# Nanobody variants against the thioesterase YigI

Target, the medium/long-chain acyl-CoA thioesterase YigI from Rhodococcus: MRRAQLVSTDGGIVEVRLSNRPELRQQHGFVHGGVISYLADNAVTFAGGIALGGDAVTAHCTVDFARPATGEYLIARAHAVSSTRNQAVCHCTVYSIDGDTERIVAVAQGTVVTARTS

Starting binder, a nanobody (VHH) of 126 residues: EVQLVESGGGLVQPGGSLRLSCAASGFTFSDYYMSWVRQAPGKGLEWIGRIDTGDTTTYNPSLKSLVTISRDNSKNTLYLQMNSLRAEDTATYYCARANIIILEEEGLEITYPAYWGQGTTVTVSS

The two are predicted to dock like this:
């Protein structure tokens, strides 16, 4: 059950949640940028996979960091903005969550391609 | 068979209010997170919000003041209340059952709308 069964629709927003833990933090107490990029990459890949109707891999992912990440957990929200038979372009926004407060910590864009080789 | 049927759409005047319903069958409704998503003509999908099994709601921040999501588990029905409607709220509104995937070793929880209804169309004419 590691991967969801994908539906045939162009689905809405995919959310990927990651609980904040001490090992995810840098020396100054903020979440490492690599962790944020990992979260964004997962969200982009899932959103693209839903849009493409199958297993998918990220071909490109660009992350722009907006704020230091703190709080209890991170959420990445991603969706496909366009797709063809073999490719999807996805947008993603990453938030840090502290109680009822959401703060944008990064934005990302990625290209996702079908995992099957031709 | 999972079925989600939206209703309550139609023509409404600007400033008006509308309540959409989503009748669910083929699964234990009370065990699932449910979502509303909309699509305006010529635009992409826009997530409206989600309600969990304990009735806690999460909303798209841009829509939070305009919408309220609720559920009635005894009737297997999901609701979307919309107020102060504007022409830009003209869209097809979809009810969705969310899937949750837990990757415990990676510490990730993935949530996405997985089963969709046919949608109900709301037109706000000025």
């Amino acid at each position: 059950m590691r991967r969801a069964q994908l539906v045939s629709t162009d689905g809405g927003i995919v959310e990927v949640r990651l609980s904040n833990r001490p090992e995810l933090r840098q020396q100054h107490g903020f979440v490492h940028g690599g962790v944020i990029s990992y979260l964004a990459d997962n969200a982009v890949t899932f959103a693209g996979g839903i849009a493409l109707g199958g297993d998918a891999v990220t071909a490109h992912c660009t992350v722009d960091f907006a704020r230091p990440a703190t709080g209890e957990y991170l959420i990445a929200r991603a969706h496909a903005v366009s797709s063809t038979r073999n490719q999807a372009v996805c947008h993603c926004t990453v938030y840090s969550i502290d109680g009822d407060t959401e703060r944008i910590v990064a934005v990302a864009q990625g290209t996702v391609v079908t995992a099957r080789t031709s | 068979e999972v079925q989600l049927v939206e209703s309550g759409g139609g023509l409404v005047q600007p400033g008006g209010s509308l309540r959409l319903s989503c009748a669910a069958s083929g699964f234990t409704f009370s065990d699932y997170y449910m979502s509303w998503v909309r699509q305006a003509p010529g635009k992409g999908l826009e997530w409206i919000g989600r309600i969990d099994t304990g009735d806690t709601t999460t909303y798209n921040p841009s829509l939070k003041s305009l919408v309220t999501i609720s559920r009635d588990n005894s009737k297997n029905t999901l609701y979307l209340q919309m107020n102060s409607l504007r022409a830009e709220d003209t869209a097809t509104y979809y009810c969705a059952r969310a899937n949750i995937i837990i990757l415990e070793e990676e510490g990730l929880e993935i949530t996405y709308p997985a089963y969709w209804g046919q949608g109900t169309t709301v037109t706000v004419s000025s």

The site centres on a target strand running from I13 to S19, which mixes hydrophobic side chains with the charged E15 and R17. It also takes in the target's helical Y38, L39, N42, F46 and I50, other strand residues such as R77, Y95 and E102, and loop residues including G11.

All structures and binding effects here come from computation, not measurement. Each trial is compared with the incumbent, the best design so far. Numbering is sequential along each chain, with no antibody scheme, and residues are the binder's unless marked as the target's.

## Trial 1: N99P

N99 lies in CDR3, and its contacts are unknown because the starting design cannot be placed reliably on the target. The predicted verdict on N99P is detrimental. The variant's placement is also uncertain, so contacts offer no explanation. The start remains the incumbent.

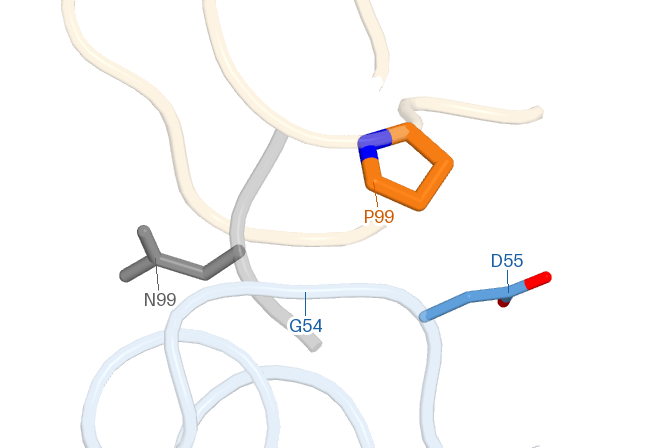
N99P near target G54 and D55, with the old binder laid onto the new pose, the old side chain in gray, the new one in orange and target residues in blue. Dashes in these pictures mark polar contacts in a single prediction; the text goes by what most predictions agree on, which may be fewer bonds.

## Trial 2: T58A

T58, in CDR2, likewise has no contacts that can be assigned. Incorporating T58A is expected to boost affinity greatly. The binder now takes a defined pose, in which A58 grazes target E15, R77 and E102. A smaller side chain may fit better beside this charged cluster, though such light contact hardly explains the size of the gain. T58A is carried forward.

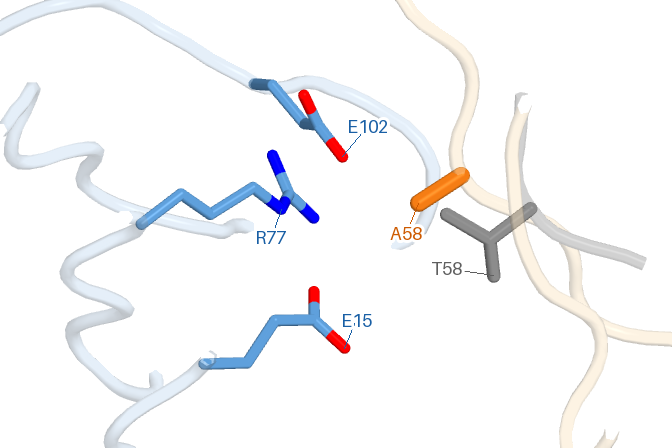
T58A beside target E15, R77 and E102.

## Trial 3: Y112M

In CDR3, Y112 rests against target V14, F46 and I50. As for Y112M, the modelled variant binds far more loosely. It has no reliable pose, which suggests that a flexible methionine cannot replace the broad, rigid ring on this hydrophobic patch. Y112 stays.

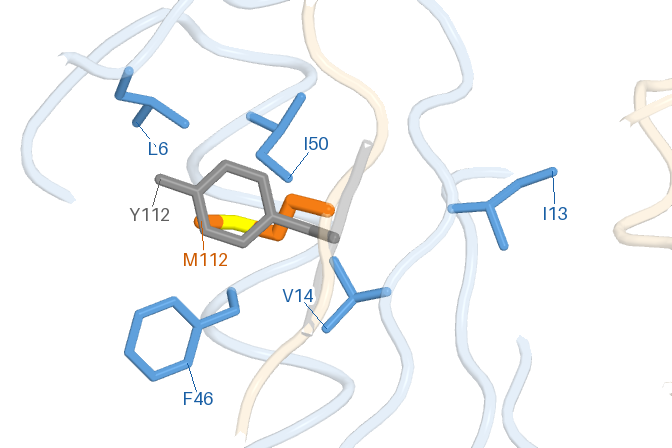
Y112M with target L6, I13, V14, F46 and I50.

## Trial 4: L108P

L108 in CDR3 sits among target V16, L18, Y38 and N42. The thing to know about L108P is that it weakens the predicted interaction. Proline keeps target V16, L18 and Y38 and trades target N42 for L39. Elsewhere, E106 gains a backbone hydrogen bond to target R21, and W116 meets target Q5. These additions apparently fail to offset proline's shorter reach or constrained backbone. L108 stays.

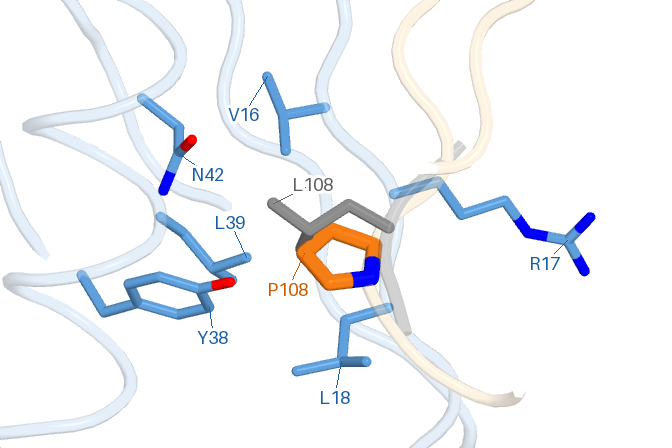
L108P among target V16, L18, Y38, L39 and N42.

## Trial 5: I110V+T111S

In CDR3, I110 contacts target V16 and F46, while T111 forms a main-chain hydrogen bond with target E15. Introducing I110V+T111S increases the computed affinity. V110 and S111 keep those same interactions, so the contacts do not explain the gain, and neither mutation can be credited alone. Both join the incumbent.

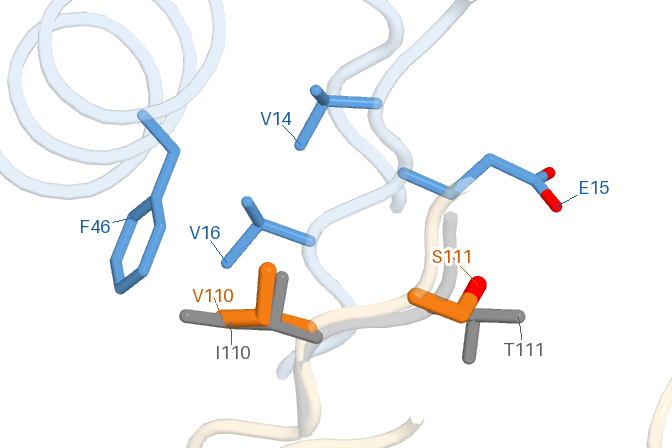
I110V+T111S against target V14, E15, V16 and F46.

## Trial 6: P113I

P113 in CDR3 only brushes target I13. Given P113I, predicted binding drops sharply. Isoleucine makes the same marginal contact, and W116 loses its packing against target V7. Proline may matter here mainly because its ring holds the loop in shape, and it is retained.

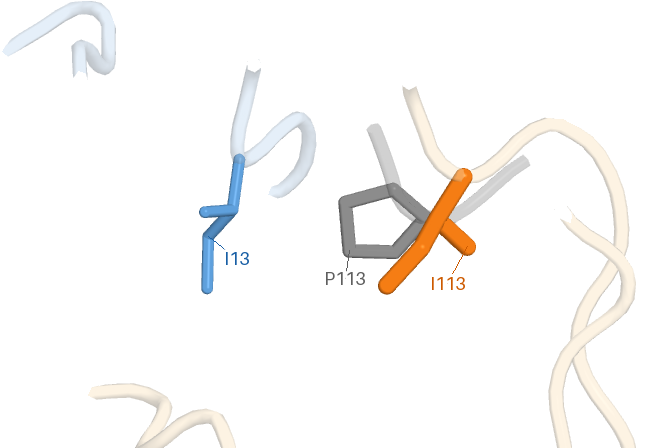
P113I next to target I13.

## Trial 7: S111E+Y112F

S111 pairs its backbone with that of target E15, and Y112 lies on target V14 and I50. The computed verdict on S111E+Y112F is strongly detrimental. No dependable pose emerges. The new glutamate may repel target E15, or the tyrosine hydroxyl may be missed, but the trial cannot separate the two. Neither mutation is kept.

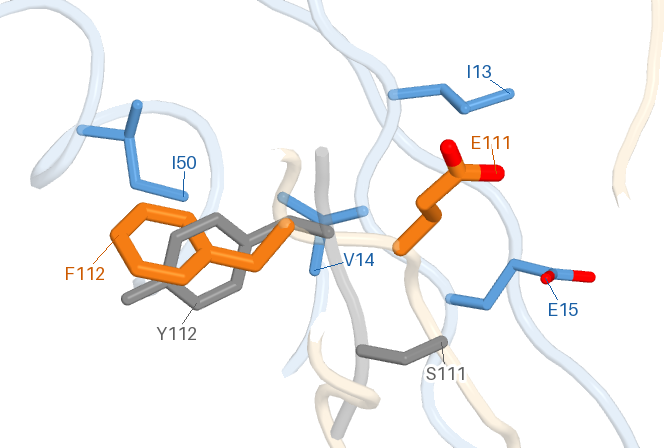
S111E+Y112F laid onto the earlier design's pose, with target I13, V14, E15 and I50.

## Trial 8: S111I

S111 engages the target through its backbone hydrogen bond with target E15. Incorporating S111I is predicted to raise affinity by a large margin. That bond persists while the pose shifts: Y33 in CDR1 gains a hydrogen bond to target R17, and framework V37 and W47 settle against target I13 and E15, respectively. W116 leaves target V7. A bulky, nonpolar side chain that favors extended backbone may steady the strand pairing and help the nanobody's body seat on the target. I111 is carried forward.

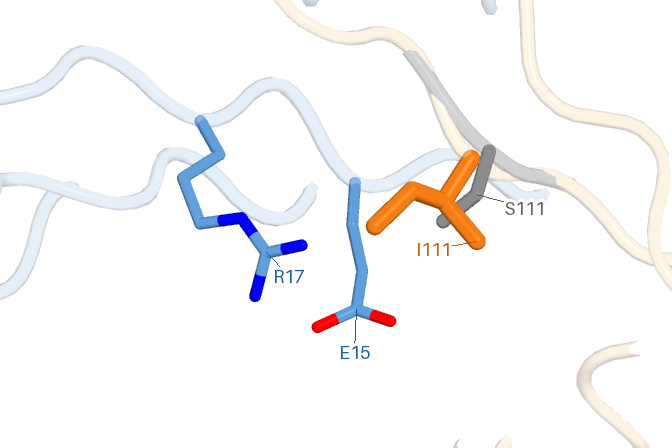
S111I beside target E15 and R17.

## Trial 9: E109R+Y115L

E109 in CDR3 holds target R17 through a main-chain hydrogen bond, packing and a salt bridge, while Y115, in the same loop, has no consistent target contact. With E109R+Y115L, the binder is expected to hold the target much more loosely. R109 keeps the hydrogen bond but puts positive charge beside target R17. The pose shifts, parting Y33 and R50 from target R17 and L45 from target G11. Repulsion is a plausible cause, though Y115L may contribute. The incumbent stands.

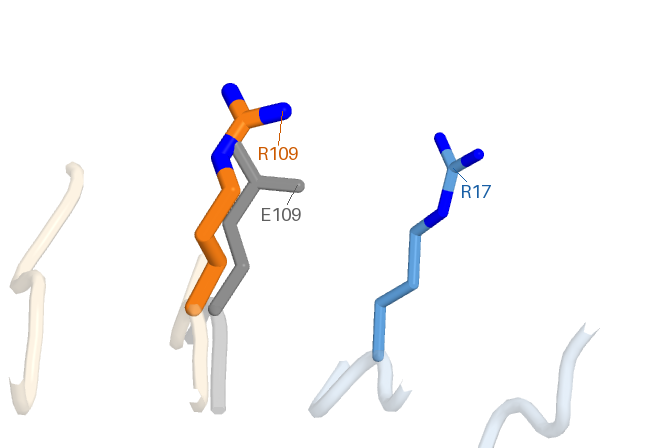
E109R facing target R17.

## Trial 10: E106R+L108S

E106 in CDR3 leans on target Y38, and L108 contacts target V16, L18, Y38 and N42. The point about E106R+L108S is that it greatly weakens the modelled interaction. The variant cannot be placed with confidence. A small, polar serine probably leaves leucine's largely hydrophobic niche unfilled, but the charge reversal at 106 could also be responsible. Both mutations are dropped.

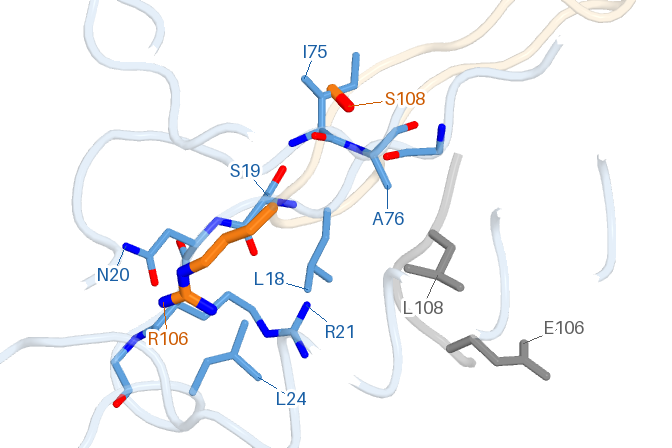
E106R+L108S laid onto the earlier design's pose, near target residues including V16, L18, S19 and R21.

## Trial 11: I111T

I111 makes the main-chain hydrogen bond with target E15. Introducing I111T decreases predicted affinity steeply. Threonine retains the bond, but Y33 loses target R17 and V37 loses target I13, both contacts that arrived with isoleucine. R50 also moves away from the like charge of target R17. Since threonine is β-branched too, isoleucine's advantage probably depends on its size and nonpolar character. I111 stays.

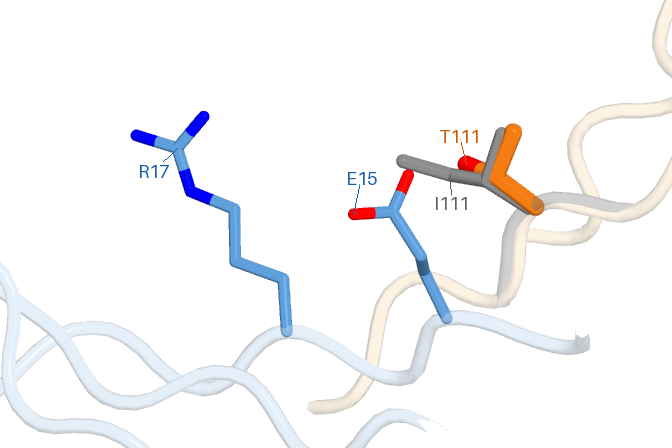
I111T beside target E15 and R17.

## Trial 12: G107L

G107 in CDR3 skims target R17, L18 and S19. With G107L, computed binding falls a long way. The variant has no settled pose. The loop may pass too close to the target to admit leucine, or may need backbone angles that glycine adopts most easily. G107 stays.

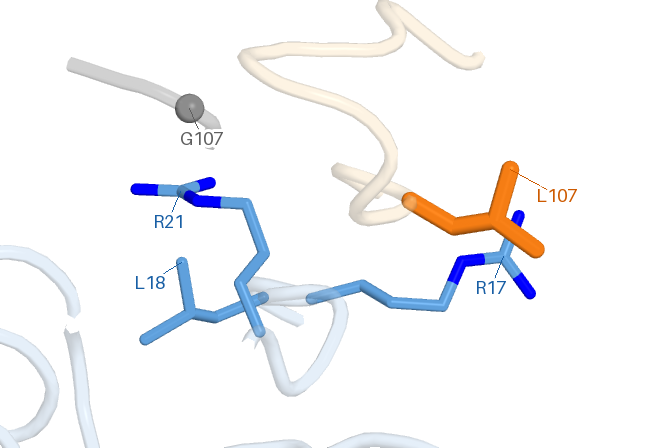
G107L laid onto the earlier design's pose, with target R17, L18 and R21.

## Trial 13: P113D

In this incumbent, P113 packs against target I13. The prediction for P113D comes out as highly detrimental. Aspartate scarcely reaches target I13, and framework L45 and W47 lose target G11 and E15, respectively. A charge suits this nonpolar neighbor poorly, but hydrophobic isoleucine also fares badly in trial 6, so the proline ring itself is probably what counts. P113 stays.

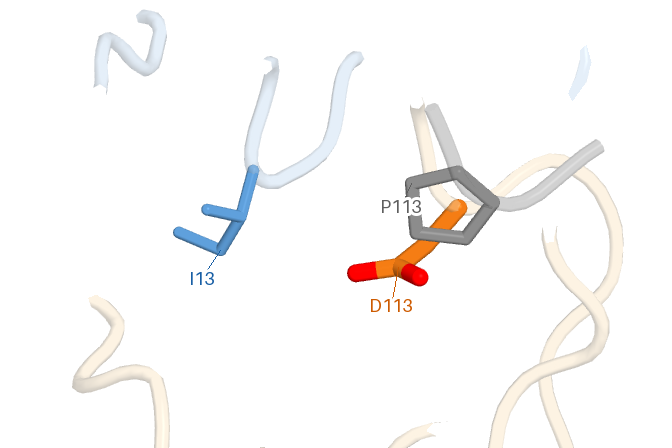
P113D next to target I13.

## Trial 14: E109Q

E109 lies against target R17, pairing with its backbone and forming a salt bridge with its side chain. Incorporating E109Q is expected to reduce affinity substantially. Glutamine preserves the packing and backbone bond but loses the salt bridge. V37 also leaves target I13, and R50 no longer sits near target R17. Because the side chain's shape hardly changes, the negative charge appears to be the key feature, consistent with trial 9. E109 stays.

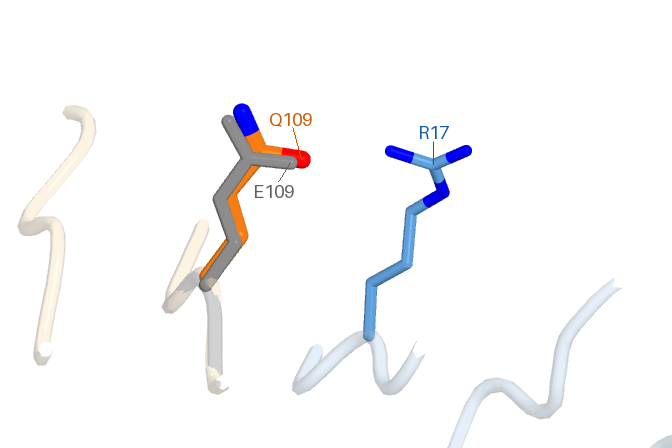
E109Q facing target R17.

## Trial 15: Y112D

Y112 covers target V14 and I50. In the case of Y112D, the variant is predicted to bind far less tightly. It yields no trustworthy pose. Aspartate is short and costly to bury against hydrocarbon, and together with the methionine result this suggests that the patch prefers a large aromatic side chain. Y112 stays.

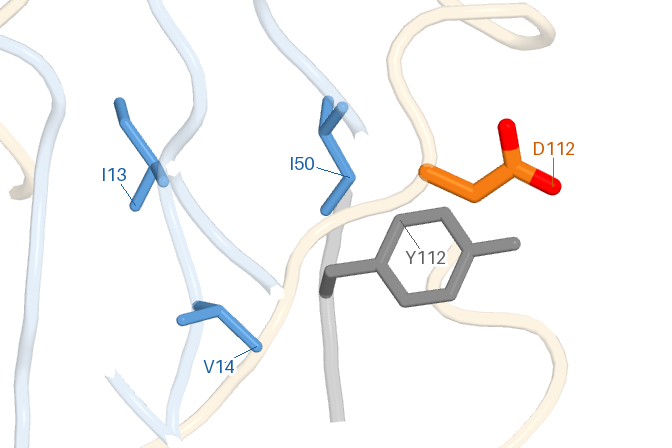
Y112D laid onto the earlier design's pose, with target I13, V14 and I50.

## Trial 16: G54D+I111T

The binder's G54, in CDR2, has no lasting target contact, while I111 bonds to the backbone of target E15. What to know about G54D+I111T is that it severely weakens the computed interaction. D54 finds no steady partner and T111 keeps the backbone bond, but target R17 loses its hydrogen bond from Y33 and both its packing and salt bridge with E109. I111T alone brings a large loss in trial 11, so the role of G54D is unclear. Neither is kept.

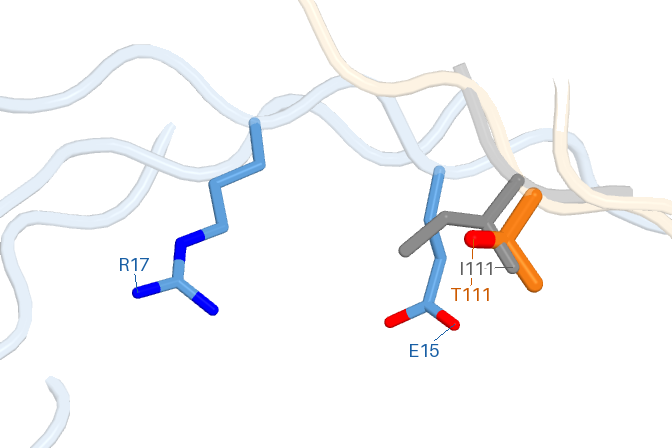
The I111T mutation of this pair, with target E15 and R17.

## Trial 17: G107V

G107 makes only glancing contact with target R17, L18 and S19. Introducing G107V lowers the modelled affinity greatly. As with leucine, the binder cannot be placed reliably, which supports the idea that this position needs glycine's small size or backbone freedom. The incumbent is unchanged.

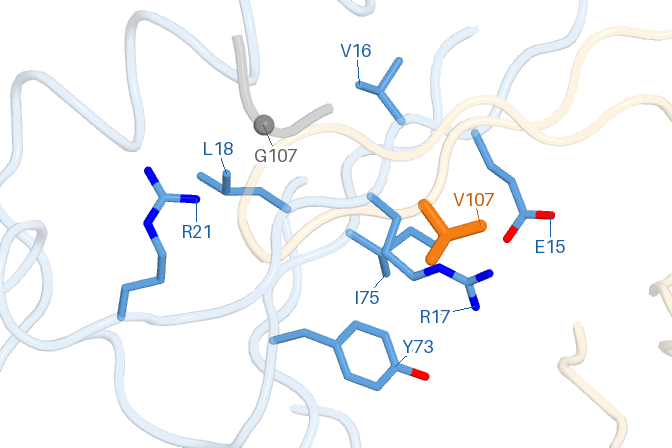
G107V laid onto the earlier design's pose, near target residues including V16, R17, L18 and R21.

## Trial 18: V110A

V110 nestles against target V16 and F46. Given V110A, expected binding drops heavily. No well-defined pose remains. Both isoleucine and valine reach this hydrophobic pair, and alanine's single methyl group is probably too short to do so. V110 stays.

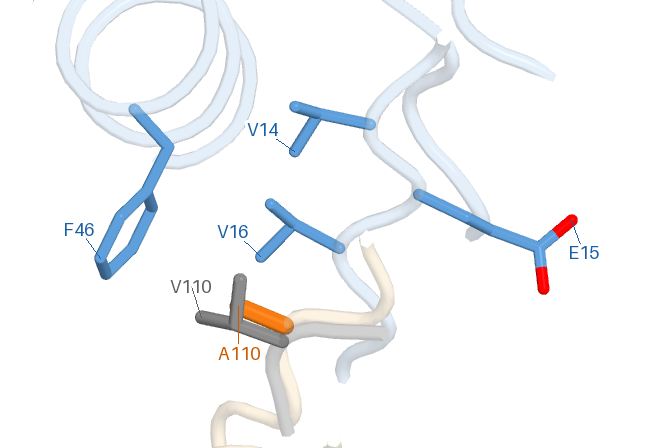
V110A against target V14, E15, V16 and F46.

## The best design and what the target wants

The best design overall differs from the start by T58A+I110V+T111I and is predicted to bind far better, with a confidently modelled interface.

Final sequence: EVQLVESGGGLVQPGGSLRLSCAASGFTFSDYYMSWVRQAPGKGLEWIGRIDTGDTTAYNPSLKSLVTISRDNSKNTLYLQMNSLRAEDTATYYCARANIIILEEEGLEVIYPAYWGQGTTVTVSS

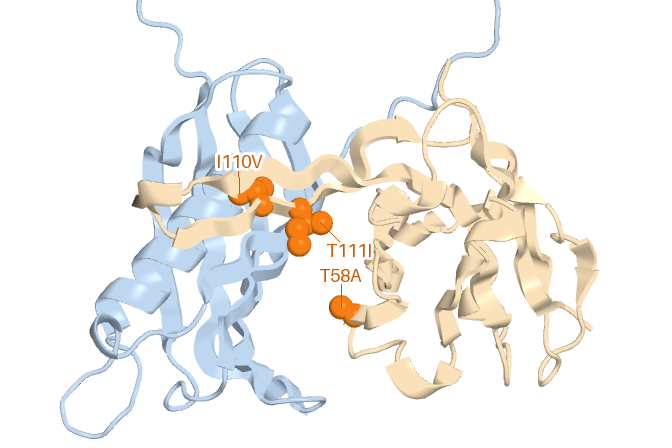
The whole final complex, with the target in pale blue, the binder in pale orange and side chains that differ from the start as orange spheres.

The predictions favor a CDR3 that runs alongside the target strand, with the backbones of positions 109 and 111 bonded to target R17 and E15. Its side chains cover the hydrophobic surface of strand and helix: leucine at 108 against target V16, L18 and Y38, valine at 110 against target V16 and F46, and tyrosine at 112 against target V14 and I50. L103 and E106 add packing on target F46 and Y38, respectively.

They also favor a negative charge at 109 opposite target R17, a bulky nonpolar isoleucine at 111, glycine at 107, proline at 113 and a small alanine at 58. Beyond CDR3, Y33 hydrogen-bonds to target R17, and R50 forms a salt bridge with target E15 despite lying near target R17 and R77. Framework V37, L45, W47 and P61 supply further packing, although none of these supporting positions is varied here.

The changes to avoid, according to the predictions, are removing the charge at 109, shrinking 110 to alanine, making 111 polar, giving up the aromatic ring at 112, adding bulk at 107, and replacing L108 or P113.